Mutating a nanobody against a bacterial thioredoxin domain-containing protein

The target is a bacterial thioredoxin domain-containing protein: MQPIPVLAEAPRVGHLAPDFVLTTLDGREVRLSDYRGHVVFLNFWATWCGPCKVEMPAMERLYREYRRQGFAILAVSTDEEGAAVTRPFRDSLGLSFTIAHDPEMIAGRLYGVRTLPVTFLVNRDGVITHRIFGARDWGDAEARDGIQKLLRIR

The starting binder is a nanobody, numbered sequentially along its chain: QVQLVESGGGSVQAGGSLRLSCAASGYTLSNHRVAWFRQAPGKGDERVAVINLAEGYTNYADSVKGRFTISQDNAKNTVYLQMNSLKPEDTALYYCASITPSDSRSVEYNWGQGTQVTVSS

This is the structural model for those sequences.
């Protein structure tokens, strides 16, 4: 039997997103529970992950469009090299959303991350509403409609 | 089809050494990031060492730095973990993982079954 890193309850759609604390690329601490009142696009990724890079321009466009309506992106890097690799990556793509570091896979294991990228949408009450595996065109109508619906709920 | 098989585990007294092997079949390790993980009873998994030989990169968890060495032999398609100065807290199931494409939109960790290391005081 292959051991897997799980808590007593793996995060499921309809349940509260497990809390964690990470350090951002700018050296600040970020806590998921501090985002109450925001719709959070919680994305797990790595600089060496080609599909992760492919989806990020559309993620940036979503962020710029909706950030003033309570939309946040928290992009959690699993790179153990941390800022040394994520800073040039951010700069090369012109990313403005928050990048946080999980070099020991603490949040990654808490969220059962086995593939990259994986995205959890978390509503304003901190509840996971969607879990999306793999890269996606976040600029398409279905994705934008889904984000807008979450944002309309106050 | 992709398979990782660990070997070299066993029981050893504190201060001793063991060498773990992670042999791959179904793909070539040379271009992939390979990591050793361990899971101790009652604790979450810990990534103890990482190698990407093509990039000349290795990294170690603070808990094992200076005692463990990861290396790769491409001719044998195998990654090794040399564990020296073993302590009882190193007791764990050790397993390796590598990253492979899952489909055009994702990558996936492929895990071995693990090999038990027991260090008695």
């Amino acid at each position: 039997m292959q051991p897997i890193p799980v808590l007593a309850e793996a995060p499921r759609v309809g349940h509260l997103a497990p809390d964690f604390v990470l350090t951002t690329l700018d050296g600040r601490e970020v806590r998921l529970s501090d985002y109450r009142g925001h719709v959070v696009f919680l994305n797990f990724w790595a600089t060496w992950c080609g599909p992760c890079k492919v989806e990020m321009p559309a993620m940036e466009r979503l962020y710029r469009e909706y950030r003033r309506q309570g939309f946040a992106i928290l992009a959690v890097s699993t790179d153990e090299e941390g800022a040394a690799v994520t800073r040039p990556f951010r700069d090369s793509l012109g990313l403005s959303f928050t990048i946080a570091h999980d070099p020991e896979m603490i949040a990654g294991r808490l969220y059962g991350v086995r593939t990259l990228p994986v995205t959890f949408l978390v509503n304003r009450d901190g509840v996971i509403t969607h879990r999306i595996f793999g890269a996606r065109d976040w600029g398409d109508a279905e994705a934008r409609d889904g984000i807008q619906k979450l944002l309309r709920i106050r | 089809q992709v398979q990782l098989v660990e070997s070299g585990g066993g029981s050893v007294q504190a201060g001793g050494s063991l060498r773990l092997s992670c042999a791959a079949s179904g793909y070539t390790l040379s271009n992939h990031r390979v990591a050793w993980f361990r899971q101790a009873p009652g604790k979450g998994d810990e990534r103890v060492a990482v190698i990407n030989l093509a990039e000349g990169y290795t990294n170690y968890a603070d808990s094992v730095k200076g005692r463990f060495t990861i290396s790769q032999d491409n001719a044998k398609n195998t990654v090794y973990l040399q564990m020296n100065s073993l302590k009882p807290e190193d007791t764990a199931l050790y397993y390796c993982a590598s990253i492979t494409p899952s489909d055009s939109r994702s990558v996936e960790y492929n895990w071995g079954q693990g090999t038990q290391v027991t260090v008695s005081s």

All structures, and all verdicts on whether a mutation strengthens, weakens or maintains binding, are computed rather than measured.

Round 1. What does S106E+Y109W, in the binder's CDR3 loop, do to the starting design?

Result: The predicted effect is negative, so the start remains the incumbent, the best design so far. Binder S106 grazes target P51, L116, P117 and G134, while binder Y109 rests against target R114 and shares a backbone hydrogen bond with it. The mutant cannot be placed reliably on the target. Both replacements are larger, so crowding is plausible, but neither can be singled out.

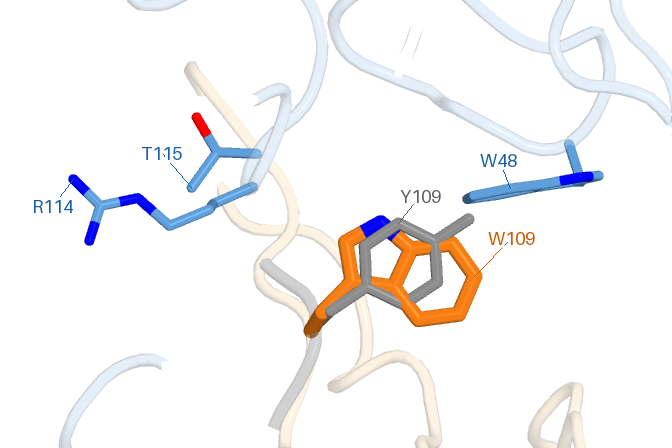
Binder Y109W is shown with target W48, R114 and T115, the old side chain in gray, the new in orange and the target residues in blue. Here and below, any dashes link polar atoms that lie close in one sampled model; a bond that most other predictions lack is treated as absent in the text.

Round 2. How does the CDR3 pair P101E+D103S compare with the incumbent?

Result: The predicted effect is positive, and both mutations are carried forward. Binder position 101 has no lasting target contact before or after, and S103 gains only a light touch on target P51. Elsewhere, binder R47 now packs against target E104 and M105, though binder E46 nears the like-charged E104 and binder R105 loses its packing on target G134 and A135. These mixed shifts offer no clear explanation.

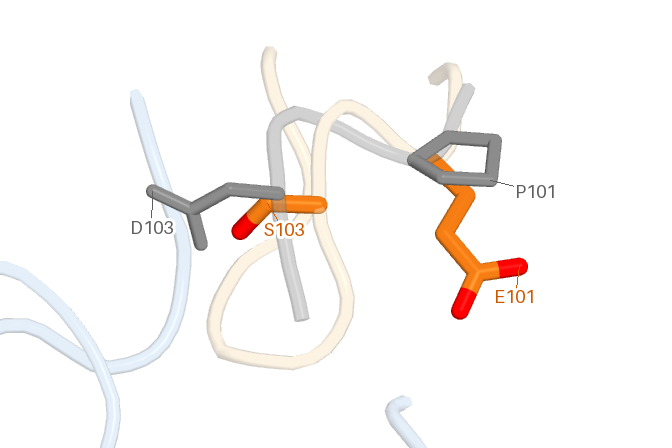
Binder P101E+D103S is shown, with no target residue near enough to draw.

Round 3. What follows from I99V+S106Y+V107Q+Y109W, all in CDR3?

Result: The predicted effect is strongly negative, and the incumbent stays. Binder I99 and V107 both lie against target W48, and V107 also meets target L116 through packing and a backbone hydrogen bond. No dependable pose emerges for the mutant. A shorter residue at 99 and a polar one at 107 may weaken this hydrophobic cluster, though the added bulk at 106 and 109 could also matter.

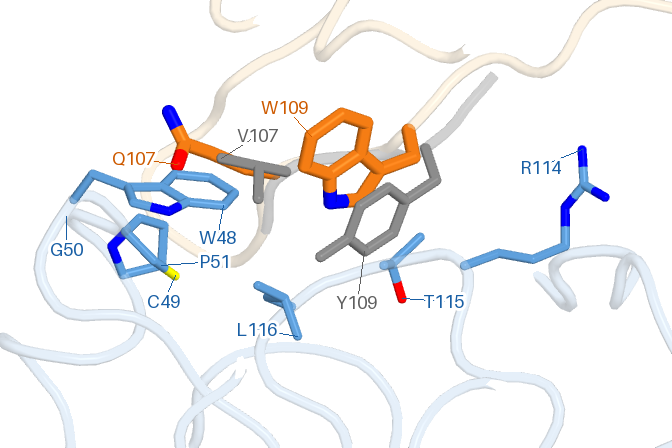
Binder V107Q and Y109W appear with target residues including W48, R114 and L116.

Round 4. What happens with R33L alone, in CDR1?

Result: This mutation has a strongly negative predicted effect and is dropped. Binder R33 leans on target W48 and forms salt bridges with target E80 and E81. With leucine, the binding arrangement becomes uncertain. Arginine probably suits this spot because it offers both a long surface for the tryptophan ring and a positive charge for the acidic pair.

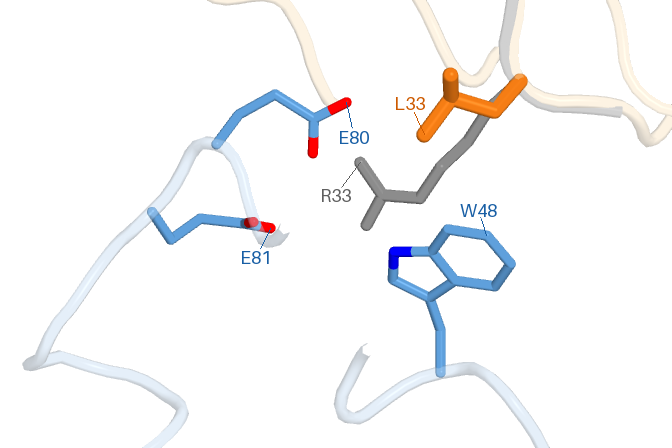
Binder R33L is overlaid on the earlier design's pose beside target W48, E80 and E81.

Round 5. How does R33K+I99V+S104G+Y109Q, spanning CDR1 and CDR3, fare?

Result: The incumbent holds, as the predicted effect is negative. In it, binder R33 and I99 contact target W48, binder S104 brushes target P51, and binder Y109 sits against target M105, R114 and L116. The mutant's contacts cannot be assigned with confidence. Lysine keeps the charge at 33, so that charge alone does not appear to secure the interface when the other three positions change.

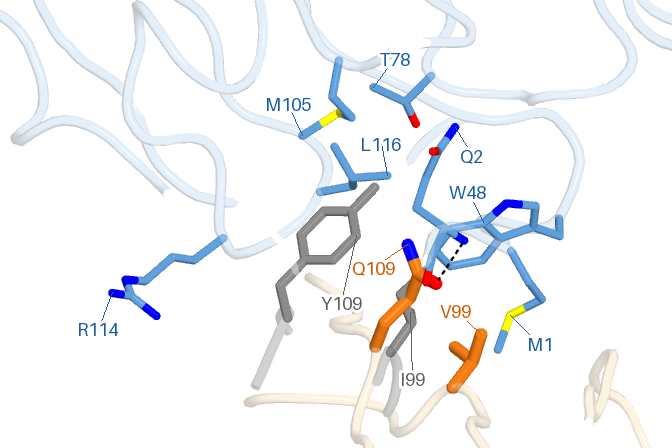
Binder Y109Q and I99V are drawn with target residues including W48, M105, R114 and L116.

Round 6. What comes of Y57W+I99D+S106T+Y109F, in CDR2 and CDR3?

Result: The predicted effect is strongly negative, and none is kept. Binder Y57 lies along target E80 and E81, and binder I99 against target W48, but the mutant has no trustworthy placement. Putting a charged aspartate in a hydrophobic contact is a reasonable suspect, although the more conservative mutations at 57, 106 and 109 may contribute.

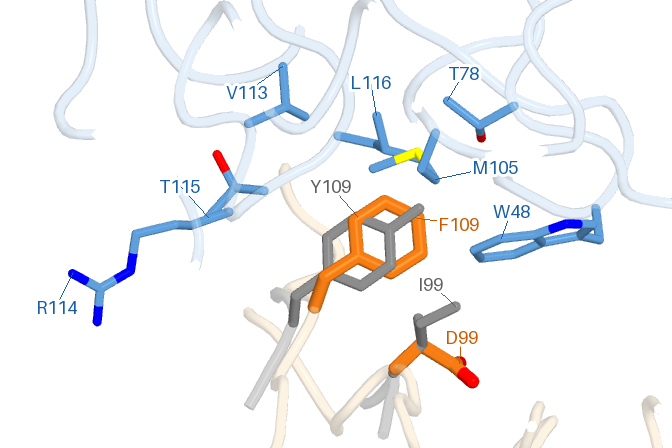
Binder Y109F and I99D are shown among target residues including W48, M105 and R114.

Round 7. Does R33Y+S106T, in CDR1 and CDR3, alter predicted binding?

Result: It does, with a strongly negative predicted effect that leaves the incumbent in place. The model gives no reliable complex. Tyrosine could in principle pack against target W48, but it cannot replace binder R33's salt bridges to target E80 and E81. Threonine also adds a branch where binder S106 skims the target, so either mutation could be responsible.

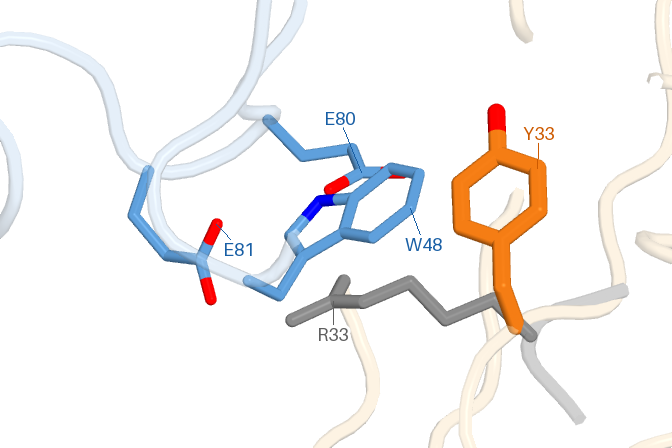
Binder R33Y is laid onto the earlier design's pose near target W48, E80 and E81.

Round 8. Where does N52K+S104P+R105Y+S106G, in CDR2 and CDR3, leave the design?

Result: The predicted effect is strongly positive, and this variant becomes the incumbent. Binder N52 has no stable contact, whereas K52 forms a salt bridge with target E81. Binder Y105 retains the backbone hydrogen bond to target A135, and binder P104 and G106 touch the target only lightly, like their predecessors. The new charge pair may help, as may a loop reshaped by proline and glycine, but no mutation is isolated. In the binder framework, L93 gains packing on target P5 and Y95 loses packing on target R109.

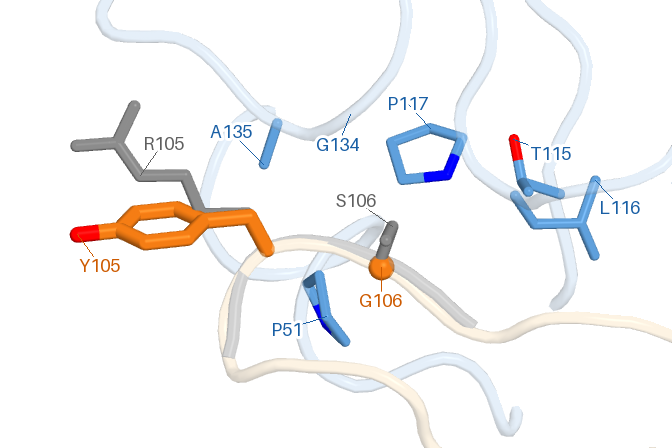
Binder R105Y and S106G appear with target residues including P51, L116, P117 and A135.

Round 9. What does Y57K do by itself in CDR2?

Result: Its predicted effect is strongly positive, and K57 joins the incumbent. Binder Y57 packs against target E81, while the lysine makes no persistent contact, and binder R47 loses a salt bridge to target E80. The contacts therefore do not explain the gain. One possibility is a longer-range attraction between the added positive charge and the target's acidic loop.

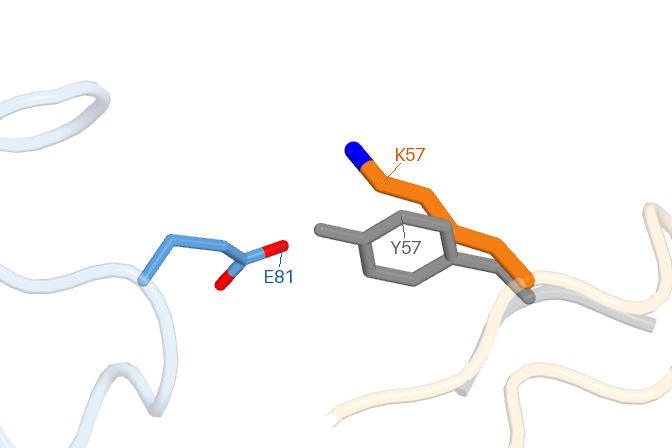
Binder Y57K is shown beside target E81.

Round 10. How does the design respond to E101F in CDR3?

Result: The predicted effect is strongly negative, so E101 stays. Neither side chain holds a steady contact with the target, though binder Y109 trades packing on target M105 for packing on target W48. Position 101 may act indirectly, through the loop's shape or its preference for a water-friendly side chain.

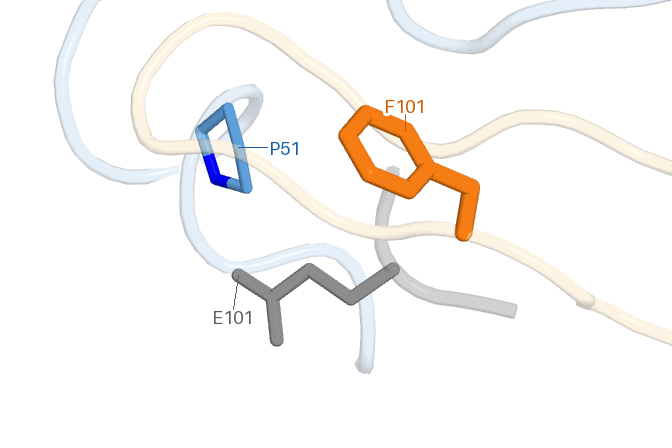
Binder E101F is drawn with target P51.

Round 11. What about the CDR3 combination I99M+E101I?

Result: The pair is discarded, with a strongly negative predicted effect. Binder M99 packs against target W48 as isoleucine does, and position 101 still has no steady partner, so the contacts reveal little. The outcome fits the idea that a hydrophobic side chain is a poor substitute for E101, but methionine's different shape may also count.

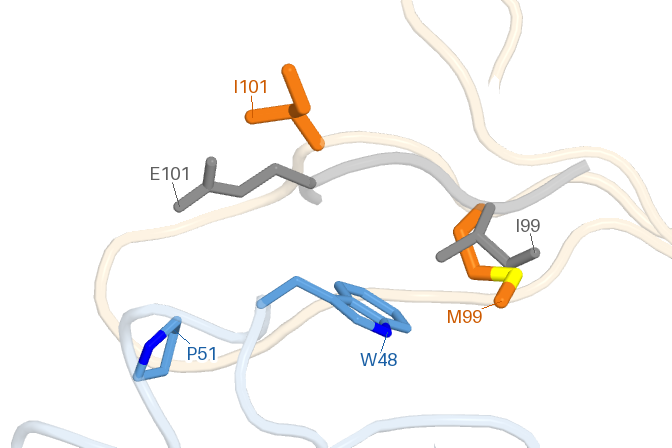
Binder I99M+E101I appears with target W48 and P51.

Round 12. What is the outcome of R33L+K52R+Y105R+G106D, across all three CDRs?

Result: The predicted effect is strongly negative, and the incumbent is unchanged. Binder R33 and K52 pair with target E80 and E81 respectively, binder Y105 bonds to the backbone of target A135, and binder G106 skims target P51, L116 and P117. The mutant's position is unresolved. R33L is already costly alone in round 4, and aspartate at 106 may add a penalty by bringing charge to a nonpolar patch.

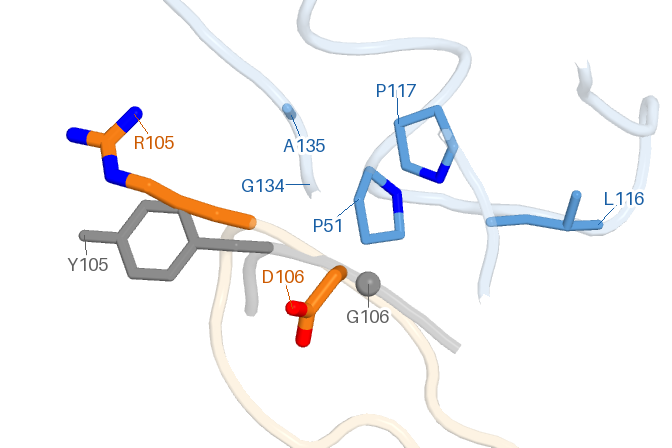
Binder Y105R and G106D are shown with target P51, L116, P117, G134 and A135.

Round 13. How does E55D, in CDR2, compare?

Result: The predicted effect is about neutral, and the incumbent keeps E55. Neither residue engages the target steadily. Shortening this side chain while preserving its charge seems to disturb little.

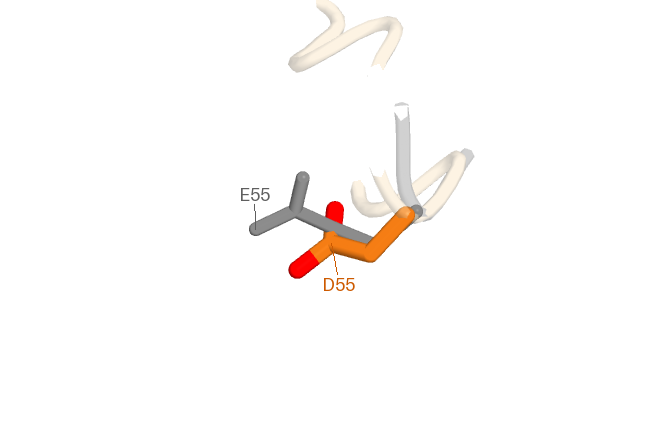
Binder E55D is shown, with no target residue close enough to include.

Round 14. What does R33M+K52N+E108N+Y109D, spread over the three CDRs, produce?

Result: A strongly negative predicted effect rules this set out. No convincing pose is found. Neutral residues at binder 33 and 52 cannot form the salt bridges to target E80 and E81. Binder E108 normally rests on target T115, and aspartate at 109 removes the ring that meets target M105, R114 and L116. Several losses probably combine.

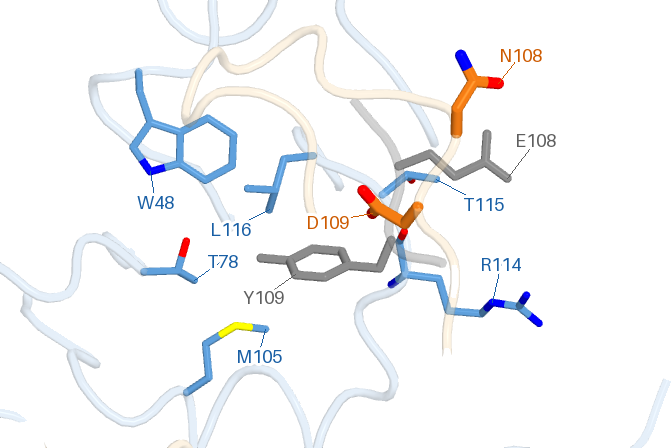
Binder Y109D and E108N are overlaid on the earlier design's pose, with target residues including M105, R114, T115 and L116.

Round 15. How does CDR3 take E101K+Y105E+V107T+Y109S?

Result: The predicted effect is strongly negative, and the incumbent stands. Binder Y105, V107 and Y109 make backbone hydrogen bonds to target A135, L116 and R114 respectively, and V107 also nestles against target W48, C49 and L116. The mutant cannot be docked with confidence. Threonine and serine offer less nonpolar surface, which may loosen this stretch, although the charge changes at 101 and 105 cannot be excluded.

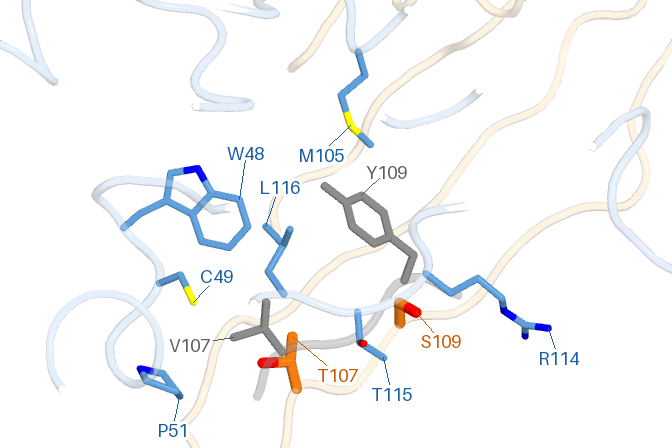
Binder V107T and Y109S are placed on the earlier design's pose, with target residues including W48, C49, R114 and L116.

Round 16. What happens with I99L alone, in CDR3?

Result: The predicted effect is strongly negative, so I99 is retained. Both isomers pack against target W48, and the contacts alone do not account for the difference. Isoleucine's particular length and branching may matter, a reading consistent with the setbacks in the variants carrying valine, methionine or aspartate here.

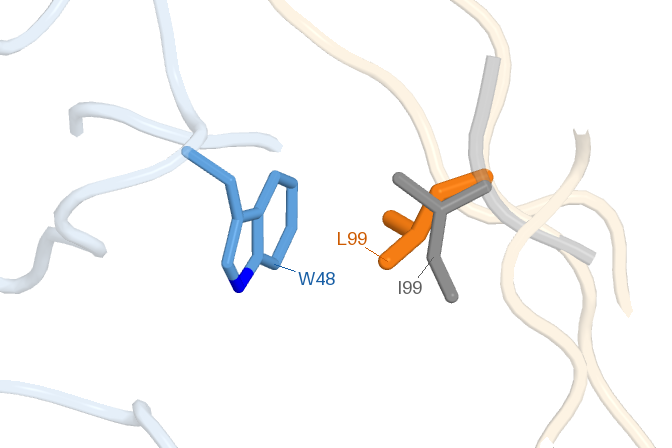
Binder I99L is drawn beside target W48.

Round 17. What follows from R33F+N59H, in CDR1 and CDR2?

Result: The pair has a negative predicted effect and is not adopted. Binder F33 keeps the packing on target W48 but gives up the salt bridge to target E80. Binder H59 lies against E80, as N59 does, and adds a hydrogen bond to its backbone. That bond apparently fails to offset the lost charge pair, though the two mutations are not tested separately.

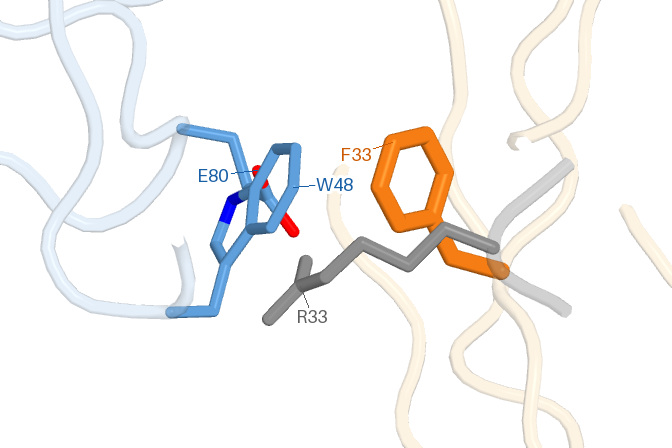
Binder R33F appears with target W48 and E80.

Round 18. How does G106D+Y109K, in CDR3, perform?

Result: The predicted effect is strongly negative, and neither mutation is kept. Binder G106 lightly touches target P51, L116 and P117, while binder Y109 covers target M105, R114 and L116. The mutant lacks a reliable pose. Both mutations bring charge to largely nonpolar surfaces, and lysine might also be repelled by target R114.

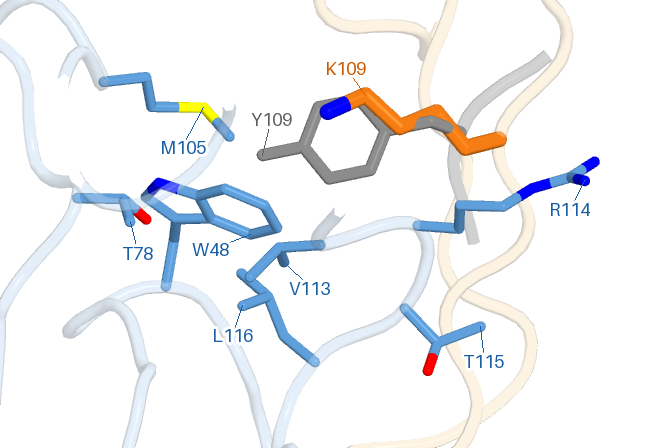
Binder Y109K is superimposed on the earlier design's pose, with target residues including M105, R114 and L116.

The best design overall comes from round 9. It carries N52K+Y57K+P101E+D103S+S104P+R105Y+S106G, with a strongly positive predicted effect relative to the start and a confidently modelled interface.

Its sequence is: QVQLVESGGGSVQAGGSLRLSCAASGYTLSNHRVAWFRQAPGKGDERVAVIKLAEGKTNYADSVKGRFTISQDNAKNTVYLQMNSLKPEDTALYYCASITESSPYGVEYNWGQGTQVTVSS

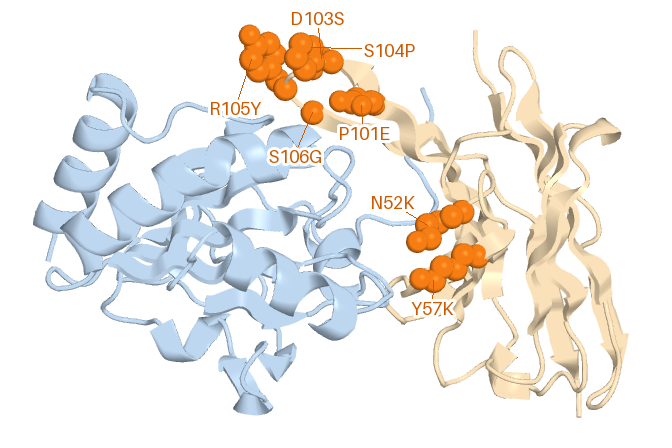
The whole final complex is shown with the target in pale blue, the binder in pale orange and the side chains that differ from the start as orange spheres.

The predictions favor a binder that presents positive charge to the target's E80 and E81 loop. Arginine at binder 33 bridges to E80 while packing on target W48, lysine at 52 pairs with E81, and lysine at 57 is preferred over tyrosine even without a steady contact. They also favor a closely fitted nonpolar surface on CDR3: isoleucine at 99 against target W48, valine at 107 against target W48, C49 and L116, and tyrosine at 109 against target M105, R114 and L116. The evidence for 107 and 109 is less direct, since they change only alongside other positions.

Backbone hydrogen bonds from binder 105, 107 and 109 hold the modelled loop along the target, with proline at 104 and glycine at 106 in the preferred combination. The binder framework, which is never mutated, contributes too: R47 bonds to the backbone of target T78, P103 and E104, and binder F37, D45, Y95 and W111 gather around target R109.

The predictions argue against neutral replacements for binder R33, even a close substitute for I99, and hydrophobic replacements for E101. Combinations that put charge or bulk at 106, or a more polar side chain at 107 or 109, are also expected to weaken binding.